The target was an alpha-ketoglutarate-dependent dioxygenase from unclassified Dolichocephalovirinae.

Target sequence: MRADTNDAPIAYFPGFLDDGDALTFQHALRHDITWRPAEGYSVGMDHGEQFPSSAVISLLRSRLQHQTGQNLEACRPVRLHTGADAMGYQADDSISDNDRPTLMVFLGEPRPITLRTRGGINETEVMLDHGALLVLQAGAERSHEYAFWEADSLEESIVLIFKGIKA

Starting minibinder sequence: MSKKPKAVKVLVPEEIERYGYGGAEQLGEYPTEDKPYQVDVEYEDGDDTWYEVAFFPTFKEAFDYSQEKLA

Here is the predicted structure of the unmutated complex.
């Protein structure tokens, strides 16, 4: 694991997708998602299992549900076009069930995710690799915030953020 | 003890070939054909880092174990 990962209740699954599948999915998502600007990055829309905006997202949600036993809600696609893009600390204010994990599928240029306790000063950094799955434990977003700071890269990263819900 | 893991890393068979055996080498334990999914539970106390490792036949069992350790 990367240095400085204390207080970060995470499980990291490098190679969750093989490199070829991950590249194919990245290319498809770049074109299939209607990306809208946010503050320093782009976001896509996914209206959940019944009305997916992307075949890739539907496939990954189904695979994740099968492989993890989690019941997953809508995906939040995030696109960092280059290392100059950044997403400041996020917390999910709409969580209806904080006993379920957050699952992130990472595609593209490797990039650190920074985690901290809400309002705290202790930061943990994890390097996310192409095709990896990161799992934040249940309640992590309520007790922790996460960010993607600027990086020294010209390449894109896409993060698919799924939230677990009660069955 | 009340010491919580710093992190958990789950290695799929293909990634073991790429990334090596991680904490398993420290303990002299390795995945098998019947249990190819390796879970490394990393602990840190000051300058000391050590691992617990476990092996599972399926991704789901490895995932469930990782969640239990981090709970």
């Amino acid at each position: 694991m990367r240095a400085d990962t204390n207080d970060a209740p995470i499980a990291y699954f490098p190679g969750f997708l093989d490199d070829g599948d991950a590249l194919t999915f990245q290319h498809a998502l770049r074109h299939d998602i209607t990306w809208r600007p946010a503050e320093g990055y782009s976001v896509g829309m996914d209206h959940g299992e019944q009305f997916p905006s992307s075949a890739v997202i539907s496939l990954l949600r189904s695979r994740l549900q099968h492989q993890t036993g989690q019941n997953l809600e809508a995906c939040r696609p995030v696109r960092l076009h280059t290392g100059a893009d950044a997403m400041g600390y996020q917390a999910d204010d709409s969580i209806s069930d904080n006993d379920r994990p957050t699952l992130m599928v990472f595609l593209g240029e490797p990039r650190p995710i920074t985690l901290r306790t809400r309002g705290g000063i202790n930061e943990t950094e994890v390097m996310l690799d192409h095709g990896a799955l990161l799992v934040l434990q249940a309640g992590a977003e309520r007790s922790h915030e996460y960010a993607f700071w600027e990086a020294d890269s010209l390449e894109e990263s896409i993060v698919l953020i799924f939230k677990g819900i009660k069955a | 003890m009340s010491k919580k893991p710093k992190a958990v890393k789950v290695l799929v068979p293909e990634e073991i070939e790429r990334y090596g055996y991680g904490g398993a080498e420290q303990l002299g334990e390795y995945p098998t054909e019947d249990k190819p999914y390796q879970v490394d539970v990393e602990y840190e106390d000051g300058d000391d880092t050590w691992y617990e490792v476990a092996f599972f036949p399926t991704f789901k069992e490895a995932f469930d174990y990782s969640q239990e350790k981090l709970a």

All structures and binding effects described here were predicted by computation, and none was measured.

## Val10 and Phe63

The first variant changed binder Val10 to Ser and Phe63 to Glu, and predicted affinity decreased. In the starting design, Val10 on the first strand made a backbone hydrogen bond with target Tyr12 and lay against Phe13. From the third helix, Phe63 covered target Phe13, Thr68, Gln70 and Val135. The variant could not be placed confidently on the target. Polar groups probably suited this largely nonpolar patch poorly, though either substitution could have been responsible.

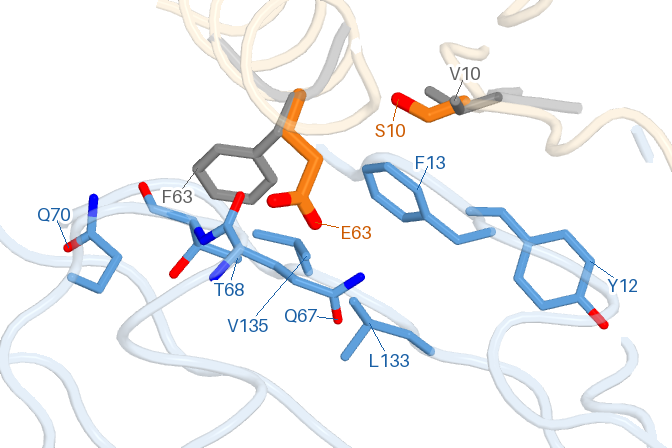
Val10 to Ser and Phe63 to Glu, overlaid on the earlier pose near target Tyr12, Phe13, Thr68 and Val135, with old side chains gray, new ones orange and target residues blue. Only one of the repeated predictions is pictured each time, with dashes for its possible hydrogen bonds; the text follows the consensus of the predictions, so the two can differ.

## Lys6 and Leu70

Changing binder Lys6 to Arg and Leu70 to His was predicted to impair binding. Lys6 had only brushed the target's N-terminal stretch, whereas Leu70, near the binder's C-terminus, had rested on target Ile10, Ala11 and Gln137. No reliable pose emerged. Replacing that leucine with a more polar ring seemed the likelier cause.

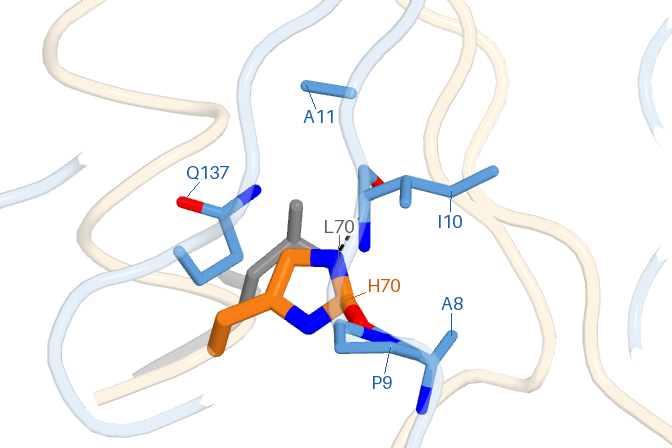
Leu70 to His beside target Pro9, Ile10, Ala11 and Gln137.

## Lys60

On its own, binder Lys60 to Asn produced a predicted loss. This third-helix lysine had leaned on target Gln67, and without it the binding arrangement became uncertain. Lysine has a long hydrocarbon stem and a positive tip, and the shorter, neutral asparagine may have lacked the reach or the charge needed here.

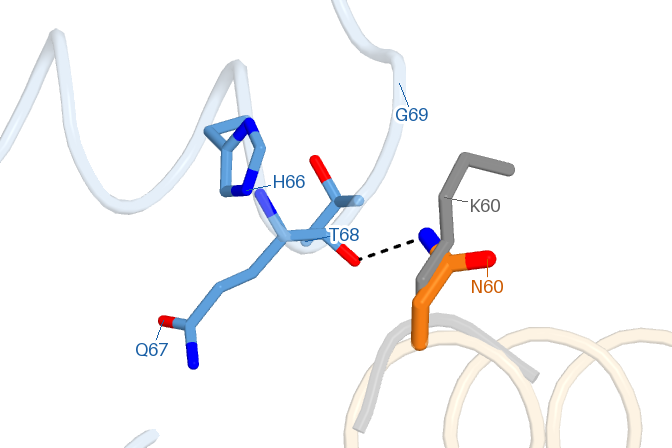
Lys60 to Asn near target His66, Gln67, Thr68 and Gly69.

## Glu44

With binder Glu44 to Gln, predicted affinity increased sharply, and this variant became the current lead. Neither side chain at this second-strand position had a lasting contact with the target. Elsewhere, binder Leu11 now met target Pro14, and Lys60 reached target Gly69. Removing a negative charge may have helped against an acidic target, but local contacts did not explain the gain.

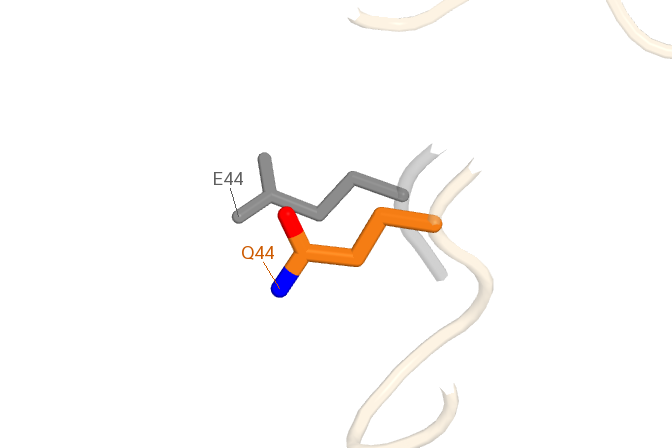
Glu44 to Gln, with no target residue close enough to be drawn.

## Val8 and Ser66

Next came binder Val8 to Ile with Ser66 to Thr, a predicted gain that was carried forward in the current lead. Ile8 kept the valine's contact with target Ala11 and its backbone hydrogen bond with Tyr12. On the third helix, Ser66 had grazed target Ala11 and Phe13, while Thr66 settled against Ala11.

Each substitution added one carbon, plausibly filling space around that small alanine, although their effects were not separated. Binder Leu70 gave up its own contact with Ala11, and binder Tyr19 gained packing on target Pro14 and a hydrogen bond to Asp129.

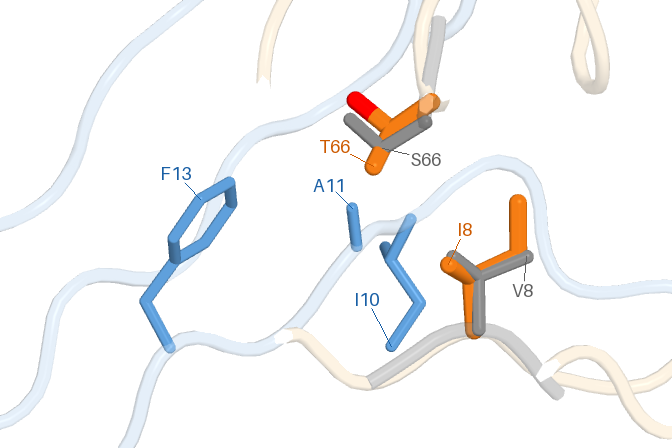
Val8 to Ile and Ser66 to Thr around target Ile10, Ala11 and Phe13.

## Arg18 and Gln67

A large predicted loss followed binder Arg18 to Ile and Gln67 to Ile. In the current lead, Arg18 on the first helix formed a salt bridge with target Asp129, which isoleucine could not replace. Ile67 did pack against target Pro101, where the glutamine had been only loosely engaged. However, the binder's Lys9 and Leu11 lost their holds on target Tyr12 and Pro14, and its Tyr19 lost the hydrogen bond to Asp129. The missing polar links may have outweighed the new packing.

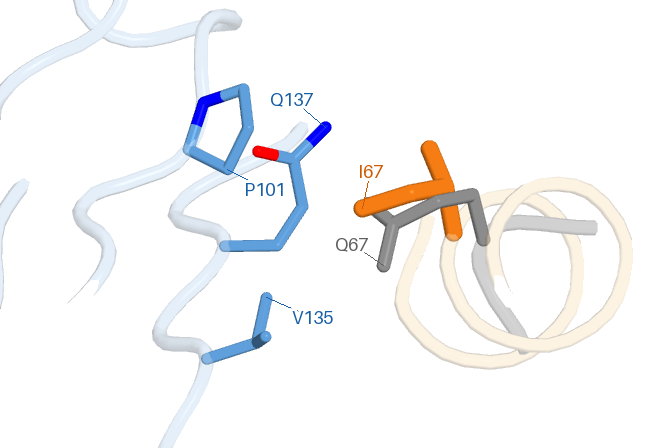
Gln67 to Ile beside target Pro101, Val135 and Gln137.

## Lys9 and Lys60

Binder Lys9 to Ala together with Lys60 to Ala was predicted to impair binding severely. Lys9 on the first strand had lain against target Tyr12, and Lys60 against target Gln67 and Thr68. The variant had no dependable pose. It had shed both packing surface and positive charge, and either could have mattered.

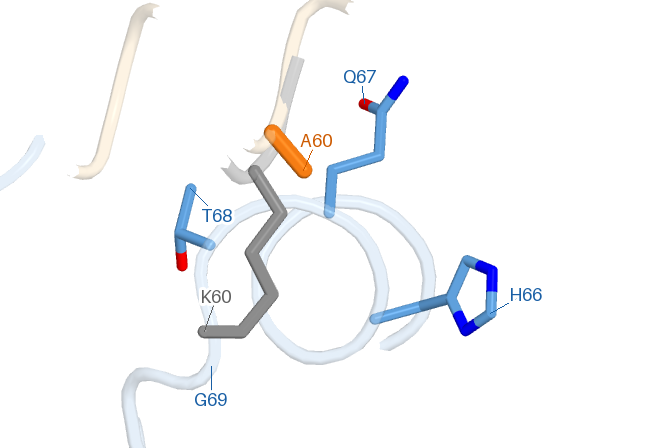
Lys60 to Ala next to target Gln67, Thr68 and Gly69.

## Val10 and Glu15

Predicted affinity decreased steeply with binder Val10 to Ala and Glu15 to Asp. Ala10 preserved the backbone hydrogen bond with target Tyr12 and still touched Phe13, which binder Thr66 now also reached. On the first helix, Glu15 had contacted target Pro14, while Asp15 contacted Gly15. So few changes hardly explained the size of the loss, although alanine probably covered the target's phenyl ring less fully than valine.

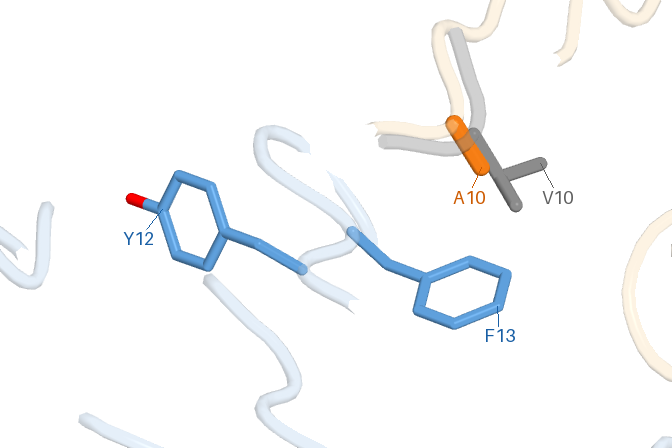
Val10 to Ala against target Tyr12 and Phe13.

## Glu15 and Tyr19

The variant combining binder Glu15 to Lys and Tyr19 to Met gave a predicted loss. Lys15 traded target Pro14 for Gly15 and formed a salt bridge with target Asp19. Binder Tyr19 had packed against target Tyr12, Pro14 and Asp129 and hydrogen-bonded to that aspartate, but methionine made no persistent contact. Binder Val12 gained target Gly15 as Leu11 lost Pro14. The new salt bridge apparently could not make up for the tyrosine's ring and hydroxyl.

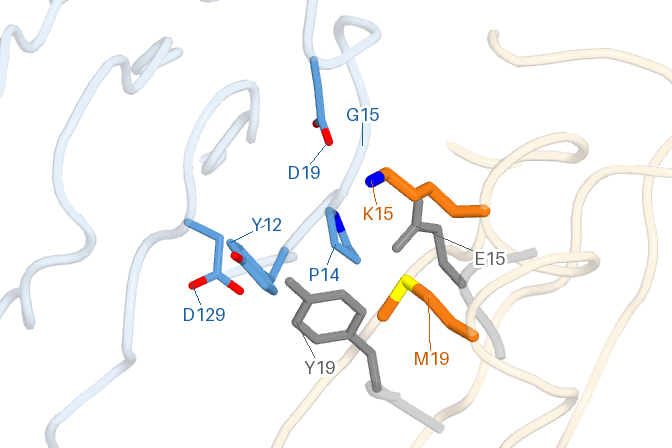
Glu15 to Lys and Tyr19 to Met near target Tyr12, Pro14, Gly15, Asp19 and Asp129.

## Ile8 and Phe59

Binder Ile8 to Val and Phe59 to Glu were predicted to impair binding greatly. Ile8 had contacted target Ala11 and Tyr12, while Phe59 on the third helix had nestled against target Phe13, Phe16 and Gln67. The variant's position on the target was unresolved. Since earlier designs had accommodated Val8, suspicion fell mainly on placing a carboxylate against the aromatic rings.

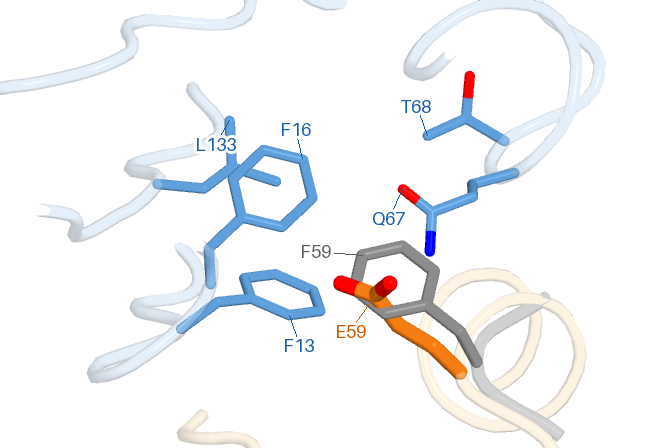
Phe59 to Glu, overlaid on the earlier pose among target Phe13, Phe16, Gln67 and Leu133.

## Pro5 and Lys9

Substituting binder Pro5 to Ala and Lys9 to Ala brought a large predicted loss. Pro5, in the N-terminal loop, had skimmed target Asp7 and Ala8, and alanine kept no regular contact. Ala9 only grazed target Tyr12, where lysine had packed. Binder Leu11 again left target Pro14, while Val12 picked up Gly15. Lost proline rigidity or reduced packing along the strand could have contributed.

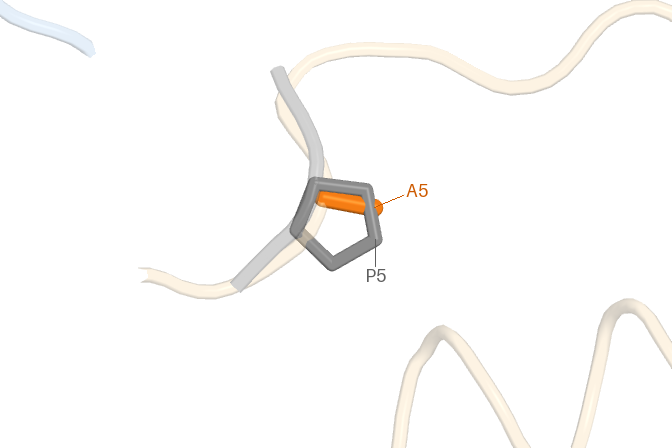
Pro5 to Ala, with no target residue near enough to appear.

## Val10 and Lys60

When binder Val10 to Leu was paired with Lys60 to Gln, predicted affinity decreased markedly. Valine had sat at target Tyr12 and Phe13, and lysine at target Gln67 and Thr68, but the variant yielded no trustworthy pose. Leucine is bulkier than valine and less inclined to form strands, so it may have disturbed the backbone pairing. Yet replacing Lys60 alone had already unsettled an earlier design.

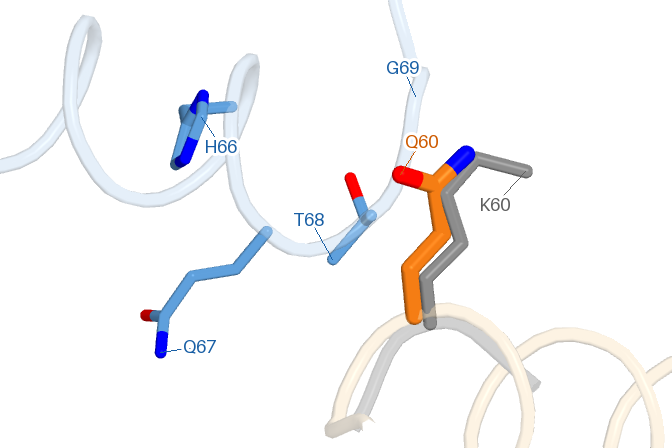
Lys60 to Gln alongside target Gln67, Thr68 and Gly69.

## Arg18 and Phe59

Binder Arg18 to Leu with Phe59 to Arg resulted in a large predicted loss. Leucine could not sustain the salt bridge to target Asp129, and arginine brought charge to the site beside target Phe13 and Phe16. No convincing complex was modelled. Alongside the earlier glutamate, this suggested that the site disfavored charge of either sign, though Phe59 was never changed alone.

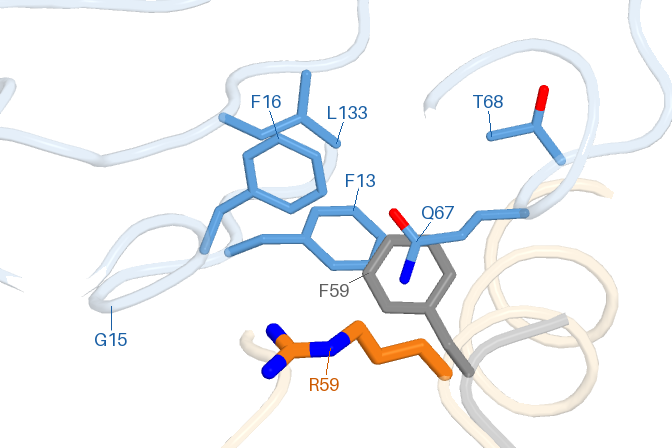
Phe59 to Arg, overlaid on the earlier pose near target Phe13, Phe16, Gln67 and Leu133.

## Pro5 and Lys6

With binder Pro5 to Leu and Lys6 to Ile, predicted affinity decreased substantially. Both positions touched the target's N-terminal stretch only lightly, before and after, and binder Leu11 lost target Pro14. The larger nonpolar surface found no firm partner, but these contacts offered little explanation for so large a loss.

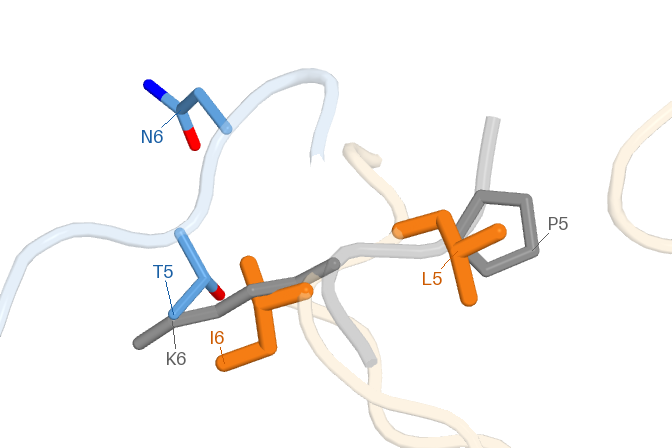
Pro5 to Leu and Lys6 to Ile near target Thr5 and Asn6.

## Glu15 and Gly22

Binder Glu15 to Ala and Gly22 to Glu were predicted to improve binding, and both entered the current lead. Ala15 rested on target Gly15, whereas the glutamate had met Pro14. Position 22, in the second helix, made no sustained target contact with either residue. Binder Tyr19 gained Gly15, while Lys9 lost target Tyr12.

Removing an acid near target Asp19 may have helped, as might replacing a flexible glycine in a helix. The shift to Gly15 was not sufficient in itself, since the aspartate and lysine variants had shared it.

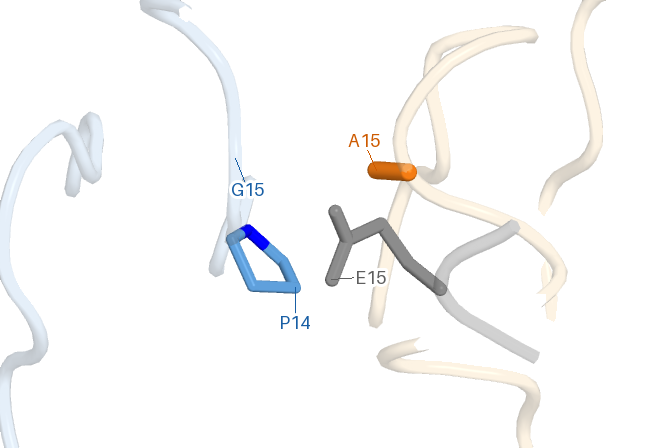
Glu15 to Ala beside target Pro14 and Gly15.

## Pro5

Binder Pro5 to Tyr, made alone, led to a predicted loss. Tyrosine packed against target Asp7 and formed a hydrogen bond involving the backbone, where proline had made only glancing contact. Meanwhile, binder Tyr19 lost target Gly15. As with alanine and leucine, the missing proline may have left the loop less constrained, offsetting any added contact.

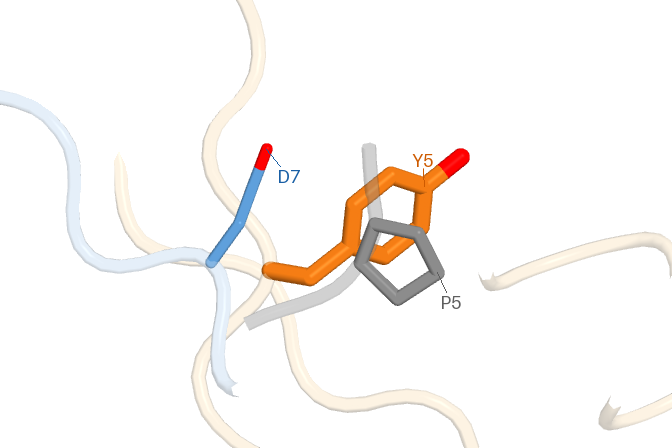
Pro5 to Tyr next to target Asp7.

## Lys9

Binder Lys9 to Thr left predicted affinity essentially unchanged, and the current lead was retained. Both side chains packed against target Pro14. Positive charge therefore seemed dispensable here, at least in this design, and strand-friendly threonine may have supplied enough surface.

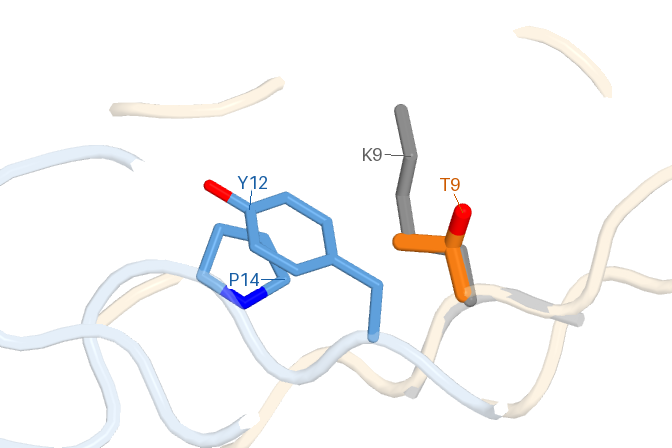
Lys9 to Thr near target Tyr12 and Pro14.

## The resulting design

The best design carried Val8 to Ile, Glu15 to Ala, Gly22 to Glu, Glu44 to Gln and Ser66 to Thr. It showed a large predicted gain over the start and a confidently modelled interface.

Final sequence: MSKKPKAIKVLVPEAIERYGYEGAEQLGEYPTEDKPYQVDVEYQDGDDTWYEVAFFPTFKEAFDYTQEKLA

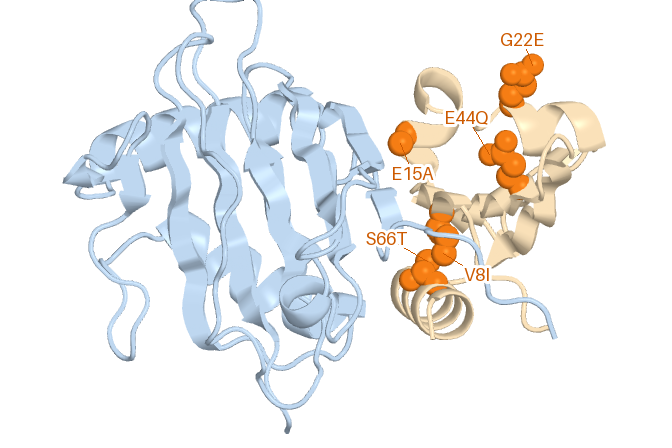
The final complex, with the target pale blue, the binder pale orange and side chains that differ from the start as orange spheres.

The predictions favored a binder strand paired with target Tyr12 through the backbones of positions 8 and 10. Branched nonpolar side chains suited it, with Ile8 on target Ala11, Val10 on Phe13 and Leu11 on Pro14. Position 9 accepted lysine or threonine.

On the third helix, they favored aromatic Phe59 against target Phe13 and Phe16, and Phe63 against Thr68, Gln70 and Val135. Long, positive Lys60 lay along target Gln67 to Gly69, compact Thr66 met Ala11, and nonpolar Leu70 covered Pro9, Ile10 and Gln137.

On the first helix, they favored small Ala15 at target Gly15, Tyr19 hydrogen-bonded to target Asp129, and Arg18 paired with a target aspartate, Asp19 in the final model. Away from the interface, neutral Gln44 was preferred to glutamate.

The predictions argued against replacing Pro5 or Lys60, each of which was costly alone. With less certainty, because the substitutions came in pairs, they also disfavored charge at binder positions 59 and 63, resizing Val10, and removing Arg18, Tyr19 or Leu70.